User: How does this starting minibinder sit on its target, a minor pili exported protein from Yersiniaceae, or possibly one domain of it?

Target: MKQLIHGMWLCMLFWSAHGQAVTLPITIKAIILEPVCTVTGNNGESAVEVPFGELSLERVGTVDAEQSVNLKISCDNSAPTGKILKMYISPTSYGVMSAMGANVLSTSLNGLGIALTSGKAGTTPVNLNQWVPVESIVDGQLQLKARLVTPSVGQLQAGAFQATASLMINYQ

Starting binder: SQILEVEVEGEFDTSELRLELYDEDDNKLKEKTQKIAKENIGQFITMPFFFDVDLDDGEYYLKLYDKDDELLKKSYFEVNN

Here is the predicted structure of the unmutated complex.
Amino acid sequence: MKQLIHGMWLCMLFWSAHGQAVTLPITIKAIILEPVCTVTGNNGESAVEVPFGELSLERVGTVDAEQSVNLKISCDNSAPTGKILKMYISPTSYGVMSAMGANVLSTSLNGLGIALTSGKAGTTPVNLNQWVPVESIVDGQLQLKARLVTPSVGQLQAGAFQATASLMINYQ
Amino acid sequence: SQILEVEVEGEFDTSELRLELYDEDDNKLKEKTQKIAKENIGQFITMPFFFDVDLDDGEYYLKLYDKDDELLKKSYFEVNN
């Protein structure tokens, strides 16, 4: 009885050594796109600035900390059958503030993010790093809303901030 | 014109990623560096890279580097226009 117990314990320890320190795989996917749409600012500029001005910290998360982003969309052709106009917004400086939502850009100021929305009411989240539908265009113009957000106004420090993102539009 | 969309997924212990595009003759065609925010370092992320390209049919490859120029991944793809 004692020898059988010791033998079983050694075998179970050996099998327990099959635990793995697994690193998640890195995947790279590449796709060739032939876009028929371009995006510019209202004056044809390829870079659009969205200044928020000076704001007191308690205004973060309110409509007073929201700016409109107005863009021109120019497409060479009408939508192919079965495809709709979509946009892809990619952070280029500080990434996604995922704790606040999939539509929230991180900024250079810790704890401060920029929530992106679109649509007729300006309330449809524009999730980052994915193709999302463009729900409304008026006279070739797309309006986004950018609102400053924070998980905690009380922990937010005053300071200058910036964020950058790229935007693509195409039929998907 | 063509755009090459490259979607890079993983957990990265670095503050930036550099992606390089090569043809089958080992010529570097394009390169781009993008930062990883401090809060996203060590987290599972998806990072897109977009390149303006005009690629002939054939085989190409991508090299992904961290900020210390360590090769993290090499991946092949094919263009069939």

Advisor: The structures and outcomes here all come from prediction, with no binding measured. The binder's first strand pairs with a target strand, its I3, E5, E7 and E9 making backbone hydrogen bonds to target L33, I31, K29 and T27. Binder strand 6 lies against target I26, I28, A30 and I32, while P48 and F50 on binder strand 4 rest on target Y88. Each variant is built on and compared with the template, the best design so far.

User: What does S1->Y do at the binder's tip?

Advisor: It reduces predicted binding. The serine only grazes target L33, E34 and P35. With tyrosine the binder cannot be placed reliably, so contacts offer no explanation.

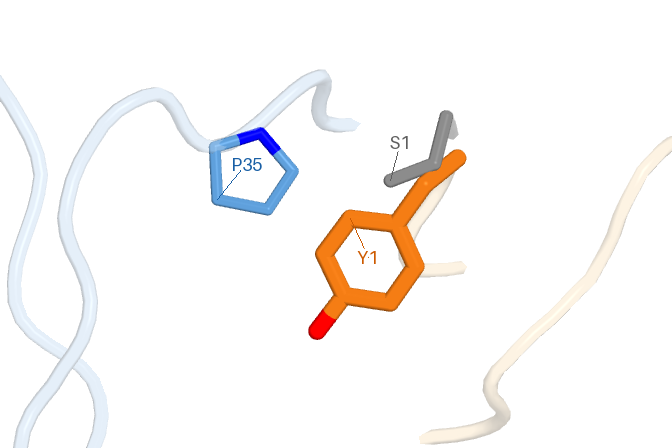
S1->Y near target P35, with the old side chain gray, the new one orange and target residues blue. Throughout, dashed lines are the polar contacts of just the one model drawn; a bond that most other predictions lack is treated as absent in the text.

User: And E7->Y, in the first strand?

Advisor: Predicted binding is reduced. Binder E7 pairs through its backbone with target K29. Tyrosine could in principle do likewise, but the modelled complex is too uncertain to tell.

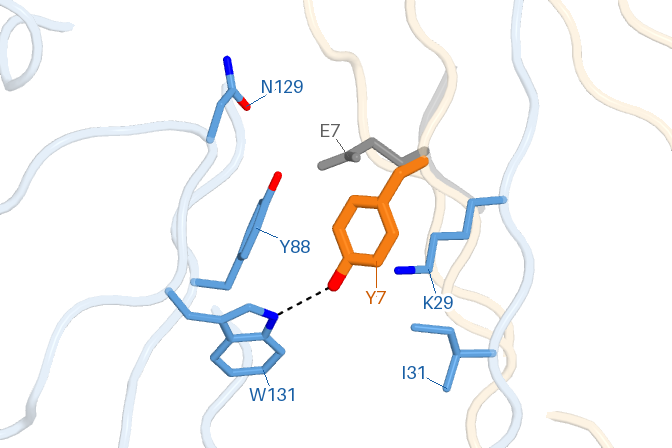
E7->Y with target K29, I31, Y88, N129 and W131.

User: What about E7->W?

Advisor: This too reduces predicted binding, and the pairing with target K29 gives way to an uncertain placement. Losing glutamate's charge near that lysine may hurt both aromatic variants.

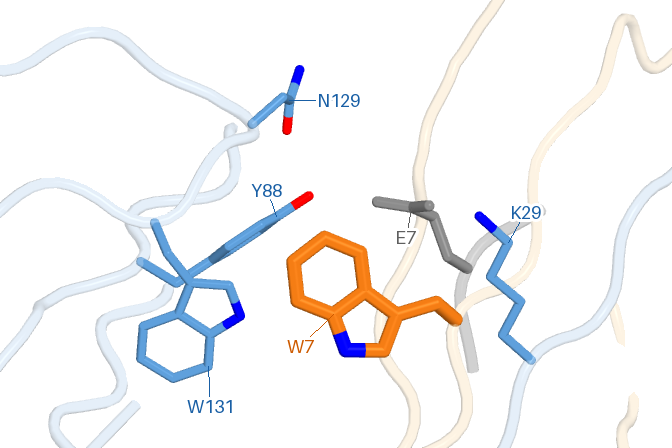
E7->W with target K29, Y88, N129 and W131.

User: How does E5->Q fare?

Advisor: Predicted binding is greatly improved, and this becomes the template. The first-strand residue keeps its backbone bond to target I31 and its packing against L33, and adds hydrogen bonds to target W131 and Q172. Binder I3 also gains contact with target W131 and N170. A neutral amide, able to donate as well as accept hydrogen bonds, probably suits this partly nonpolar site better than a charge.

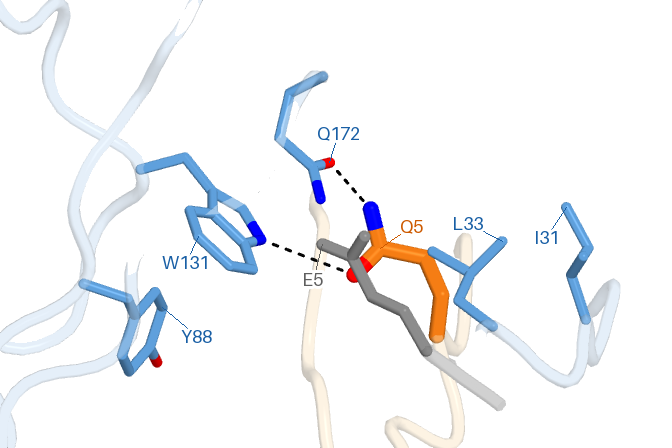
E5->Q among target I31, L33, Y88, W131 and Q172.

User: What happens with I3->Y and E9->Y together?

Advisor: They greatly reduce predicted binding. Both keep their strand pairing, and Y9 lies against target T27 and K29, but Y3 lacks isoleucine's contacts with target W131 and N170. The binder shifts, and its Q5 loses the bond to target Q172. The ring may fit poorly at position 3, though neither substitution is isolated.

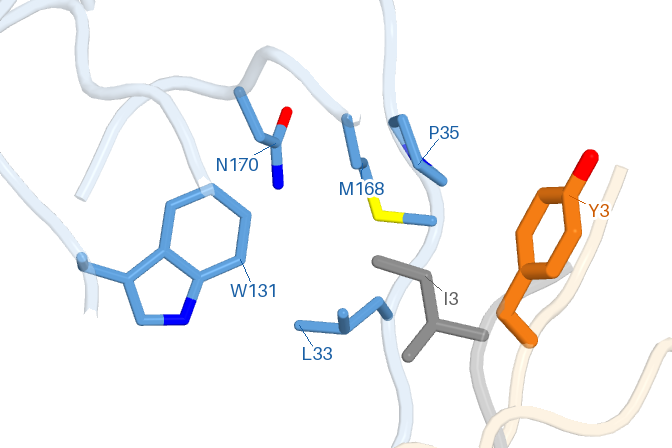
I3->Y with target L33, P35, W131, M168 and N170.

User: What does E7->I do?

Advisor: Predicted binding is sharply reduced. The backbone bond to target K29 survives, yet binder I3 loses target W131 and N170, and binder Q5 loses target Q172. The side chain seems to influence how the rest of the strand sits.

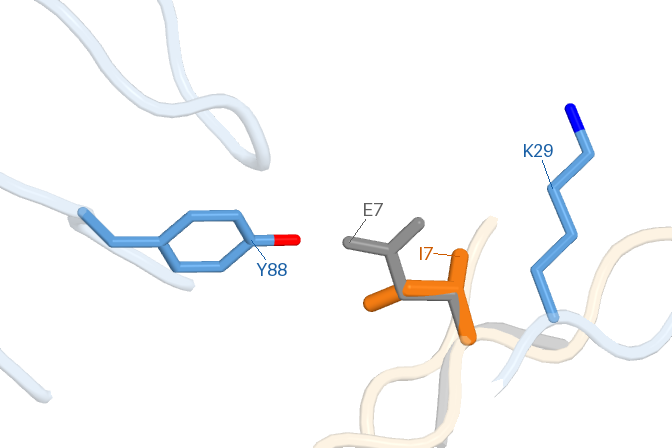
E7->I near target K29 and Y88, with the old binder laid onto the new pose.

User: And F44->E, on strand 4?

Advisor: The variant has reduced predicted binding. Neither residue touches the target consistently, so the effect is presumably indirect. Hydrogen bonds appear to target Y88, S106 and N129, but binder I3 and Q5 lose the same contacts as with E7->I.

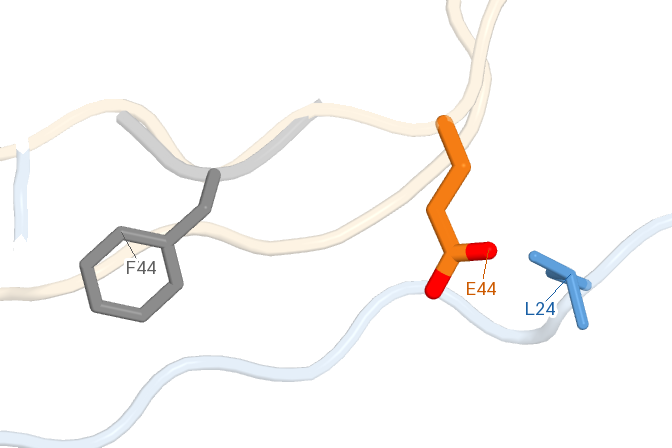
F44->E and target L24, with the old binder overlaid on the new pose.

User: What comes of Q34->Y with K35->T, on strand 3?

Advisor: Predicted binding is improved, and both join Q5 in the template. Where glutamine only brushes target Y88 and N129, tyrosine packs against N129. T35 lightly touches target S98, whereas lysine has no lasting contact. Binder K32 trades its bond to target Y88 for bonds to S90 and N129, and binder V8 meets target I28. The broad ring may help seat this strand against the target loop, but the credit belongs to the pair.

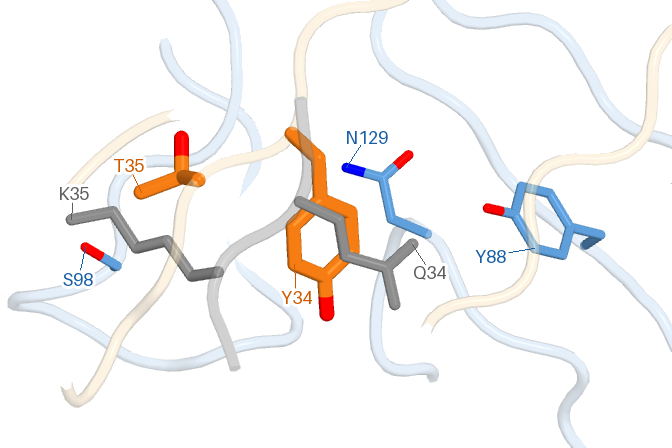
Q34->Y and K35->T with target Y88, S98 and N129.

User: How does E7->I behave on this template?

Advisor: Again, predicted binding is greatly reduced. Isoleucine keeps the backbone bond to target K29 but lacks glutamate's packing against target I31. The binder moves, breaking the bonds from its Q5 to target W131 and its K32 to target S90. All the replacements tried here remove a flexible, charged side chain, which may be their shared problem.

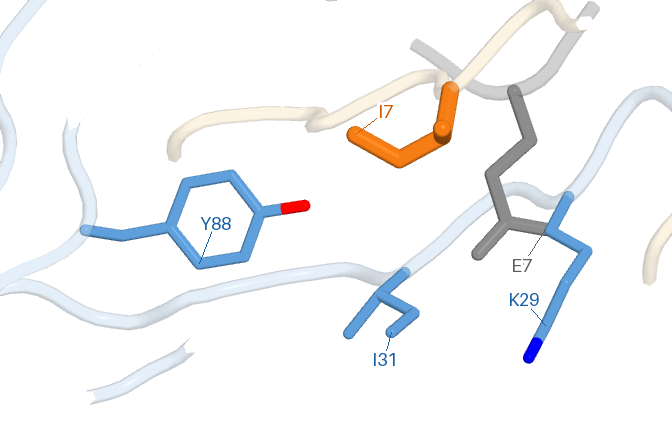
E7->I beside target K29, I31 and Y88.

User: What about R18->K with P48->N?

Advisor: Predicted binding is essentially unchanged. Position 18, on strand 2, makes no stable target contact either way. Proline's packing against target Y88, W131 and M168 gives way to asparagine's hydrogen bonds with target Y88, S90 and N129. The binder shifts and its K32 loses both bonds, so gains and losses may cancel. Neither substitution is kept.

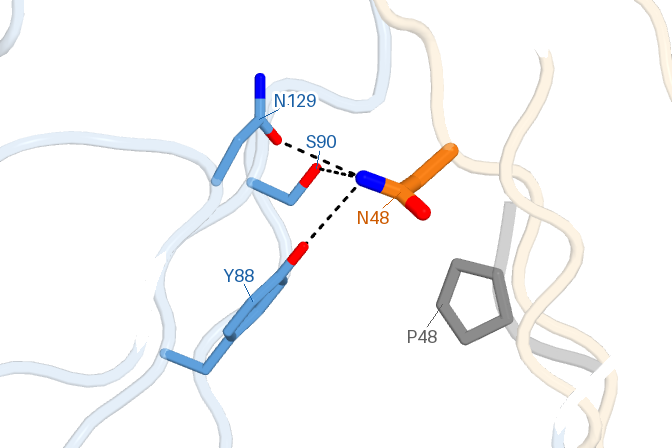
P48->N with target Y88, S90 and N129, the old binder superimposed on the new pose.

User: And I3->Y with A37->G?

Advisor: This pair reduces predicted binding substantially. Y3 still lies against target P35 and M168 but loses isoleucine's packing with L33 and N170. Loop residue 37 goes from no regular contact to skimming target Y94. The binder shifts, shedding bonds from its Q5 and K32. Both Y3 variants fare badly, suggesting that isoleucine fits better, although each carries another substitution.

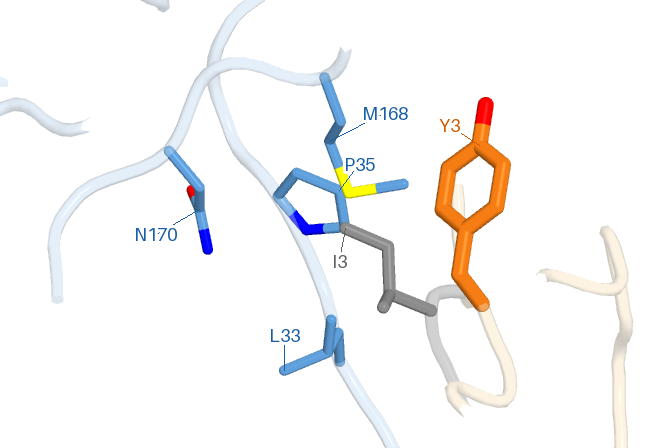
I3->Y among target L33, P35, M168 and N170.

User: What if A37->G comes with S75->T?

Advisor: Predicted binding is much reduced. G37 has no steady partner, while T75 on strand 6 packs against target I28, which serine scarcely reaches. Binder L62 loses that same I28, and binder P48 loses target W131. The added methyl may crowd a neighbor, or glycine may loosen the loop.

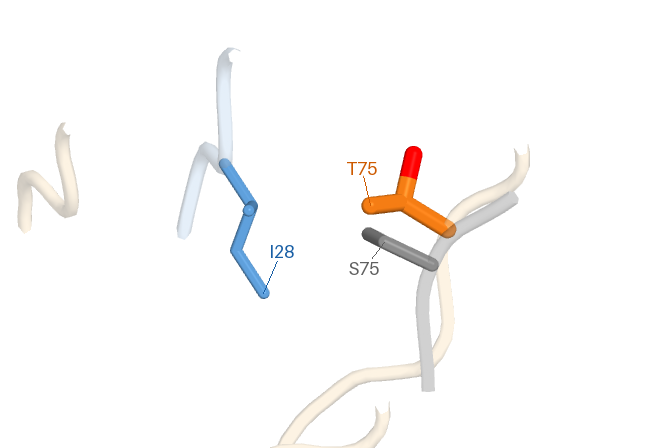
S75->T beside target I28.

User: How does E11->D fare?

Advisor: It reduces predicted binding. Both acids rest against target L24 from a binder loop, so the local contact does not explain it. Elsewhere, some packing is gained, but binder K32 loses target N129 and binder L62 loses target I28.

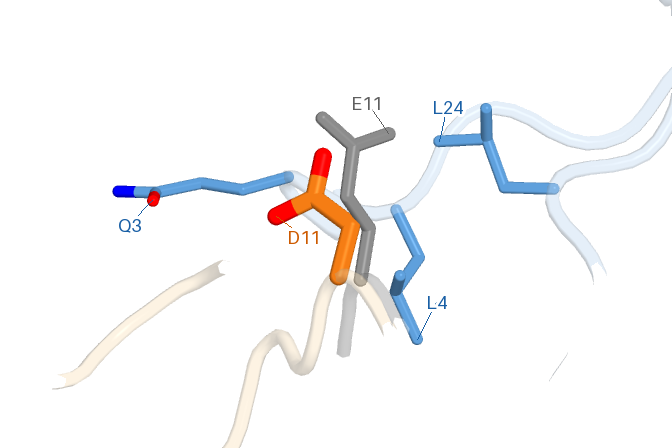
E11->D with target Q3, L4 and L24.

User: What does Q2->L do?

Advisor: The reduction in predicted binding is large. Glutamine, at the start of the first strand, lies against target I32. Leucine might seem a natural partner for that nonpolar residue, but no dependable arrangement emerges, and the cause is unclear.

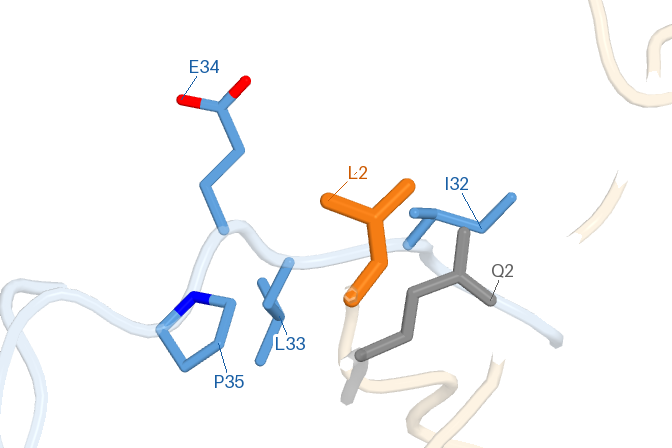
Q2->L near target I32, L33, E34 and P35.

User: And E9->Y with S75->T?

Advisor: Together they strongly reduce predicted binding. Y9 adds packing to the existing backbone bond with target T27, and T75 makes fuller contact with target I28. However, the binder shifts, its V8 leaves I28, and its K32 loses target S90 and N129. The local gains apparently cost more elsewhere.

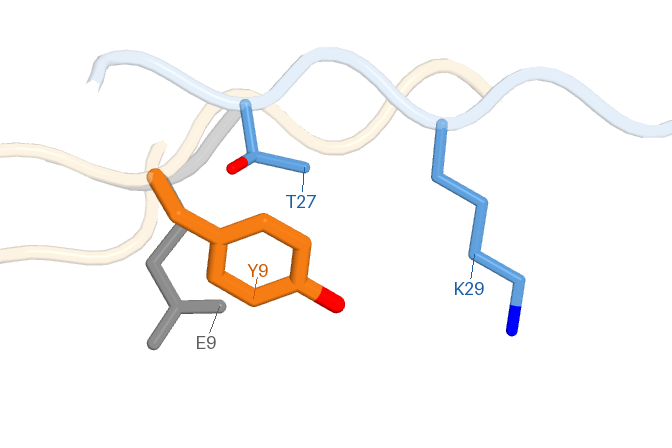
E9->Y by target T27 and K29, with the old binder laid onto the new pose.

User: What about E9->Y with T33->S?

Advisor: Predicted binding is greatly reduced here too. Position 33, on strand 3, has no consistent target contact before or after. Y9 keeps its pairing and adds packing against target T27 and K29, but the binder moves and loses the same V8 and K32 contacts. That repetition points toward the tyrosine.

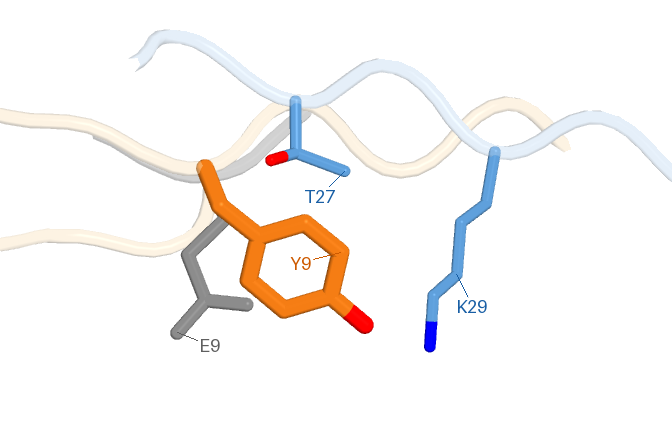
E9->Y with target T27 and K29, the old binder overlaid on the new pose.

User: How does E9->Y combine with P48->N?

Advisor: The result is reduced predicted binding. Y9 gains packing against target T27, and N48 again replaces proline's contacts with bonds to target Y88, S90 and N129. As the binder shifts, its Q5 loses the bond to target W131 and its V8 leaves target I28. Since P48->N is tolerated alongside R18->K, E9->Y is the likelier cause.

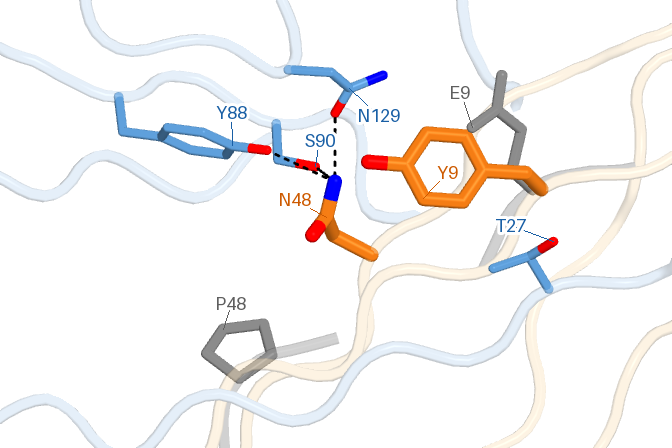
P48->N and E9->Y with target T27, Y88, S90 and N129, the old binder superimposed on the new pose.

User: What happens with L64->F, on strand 5?

Advisor: Predicted binding is reduced by a wide margin. Leucine sits against target I28, whereas phenylalanine only grazes target I26 and I28. The binder shifts, losing its K32 bonds and the contact between its Y34 and target N129. The larger, rigid ring probably cannot fit leucine's space.

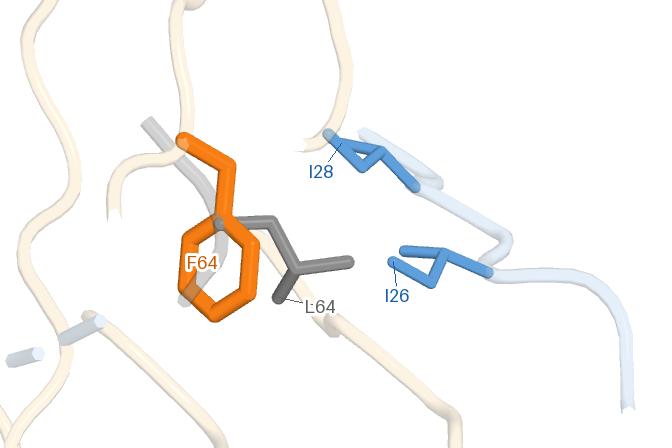
L64->F near target I26 and I28.

User: Which design comes out best, and what does this target want?

Advisor: The best carries E5->Q, Q34->Y and K35->T, with a confidently modelled interface and greatly improved predicted binding over the start.

Its sequence: SQILQVEVEGEFDTSELRLELYDEDDNKLKEKTYTIAKENIGQFITMPFFFDVDLDDGEYYLKLYDKDDELLKKSYFEVNN

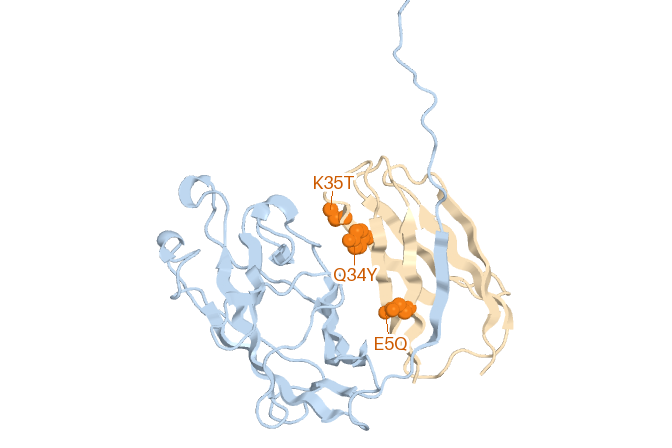
The final complex, with the target pale blue, the binder pale orange and the substituted side chains as orange spheres.

The predictions favor a binder strand whose positions 3, 5, 7 and 9 pair with the target's backbone. The clearest preference is neutral glutamine at 5, bonding to target W131 and Q172. Around it, they favor isoleucine at 3 against target P35, M168 and N170, glutamine at 2, and glutamate at 7, 11 and probably 9.

On one flank, binder V8, L62 and L64 supply aliphatic packing around target I28. On the other, the Y34 and T35 pair is favored, with binder K32 bonding to target S90 and N129, while position 48 appears to accept proline or asparagine.

The predictions disfavor aromatic substitutions at binder positions 1, 7 and 64, and probably at 3 and 9, as well as glutamate at 44 and possibly threonine at 75. An extra local contact seldom helps when it comes with losses around binder I3, Q5 or K32.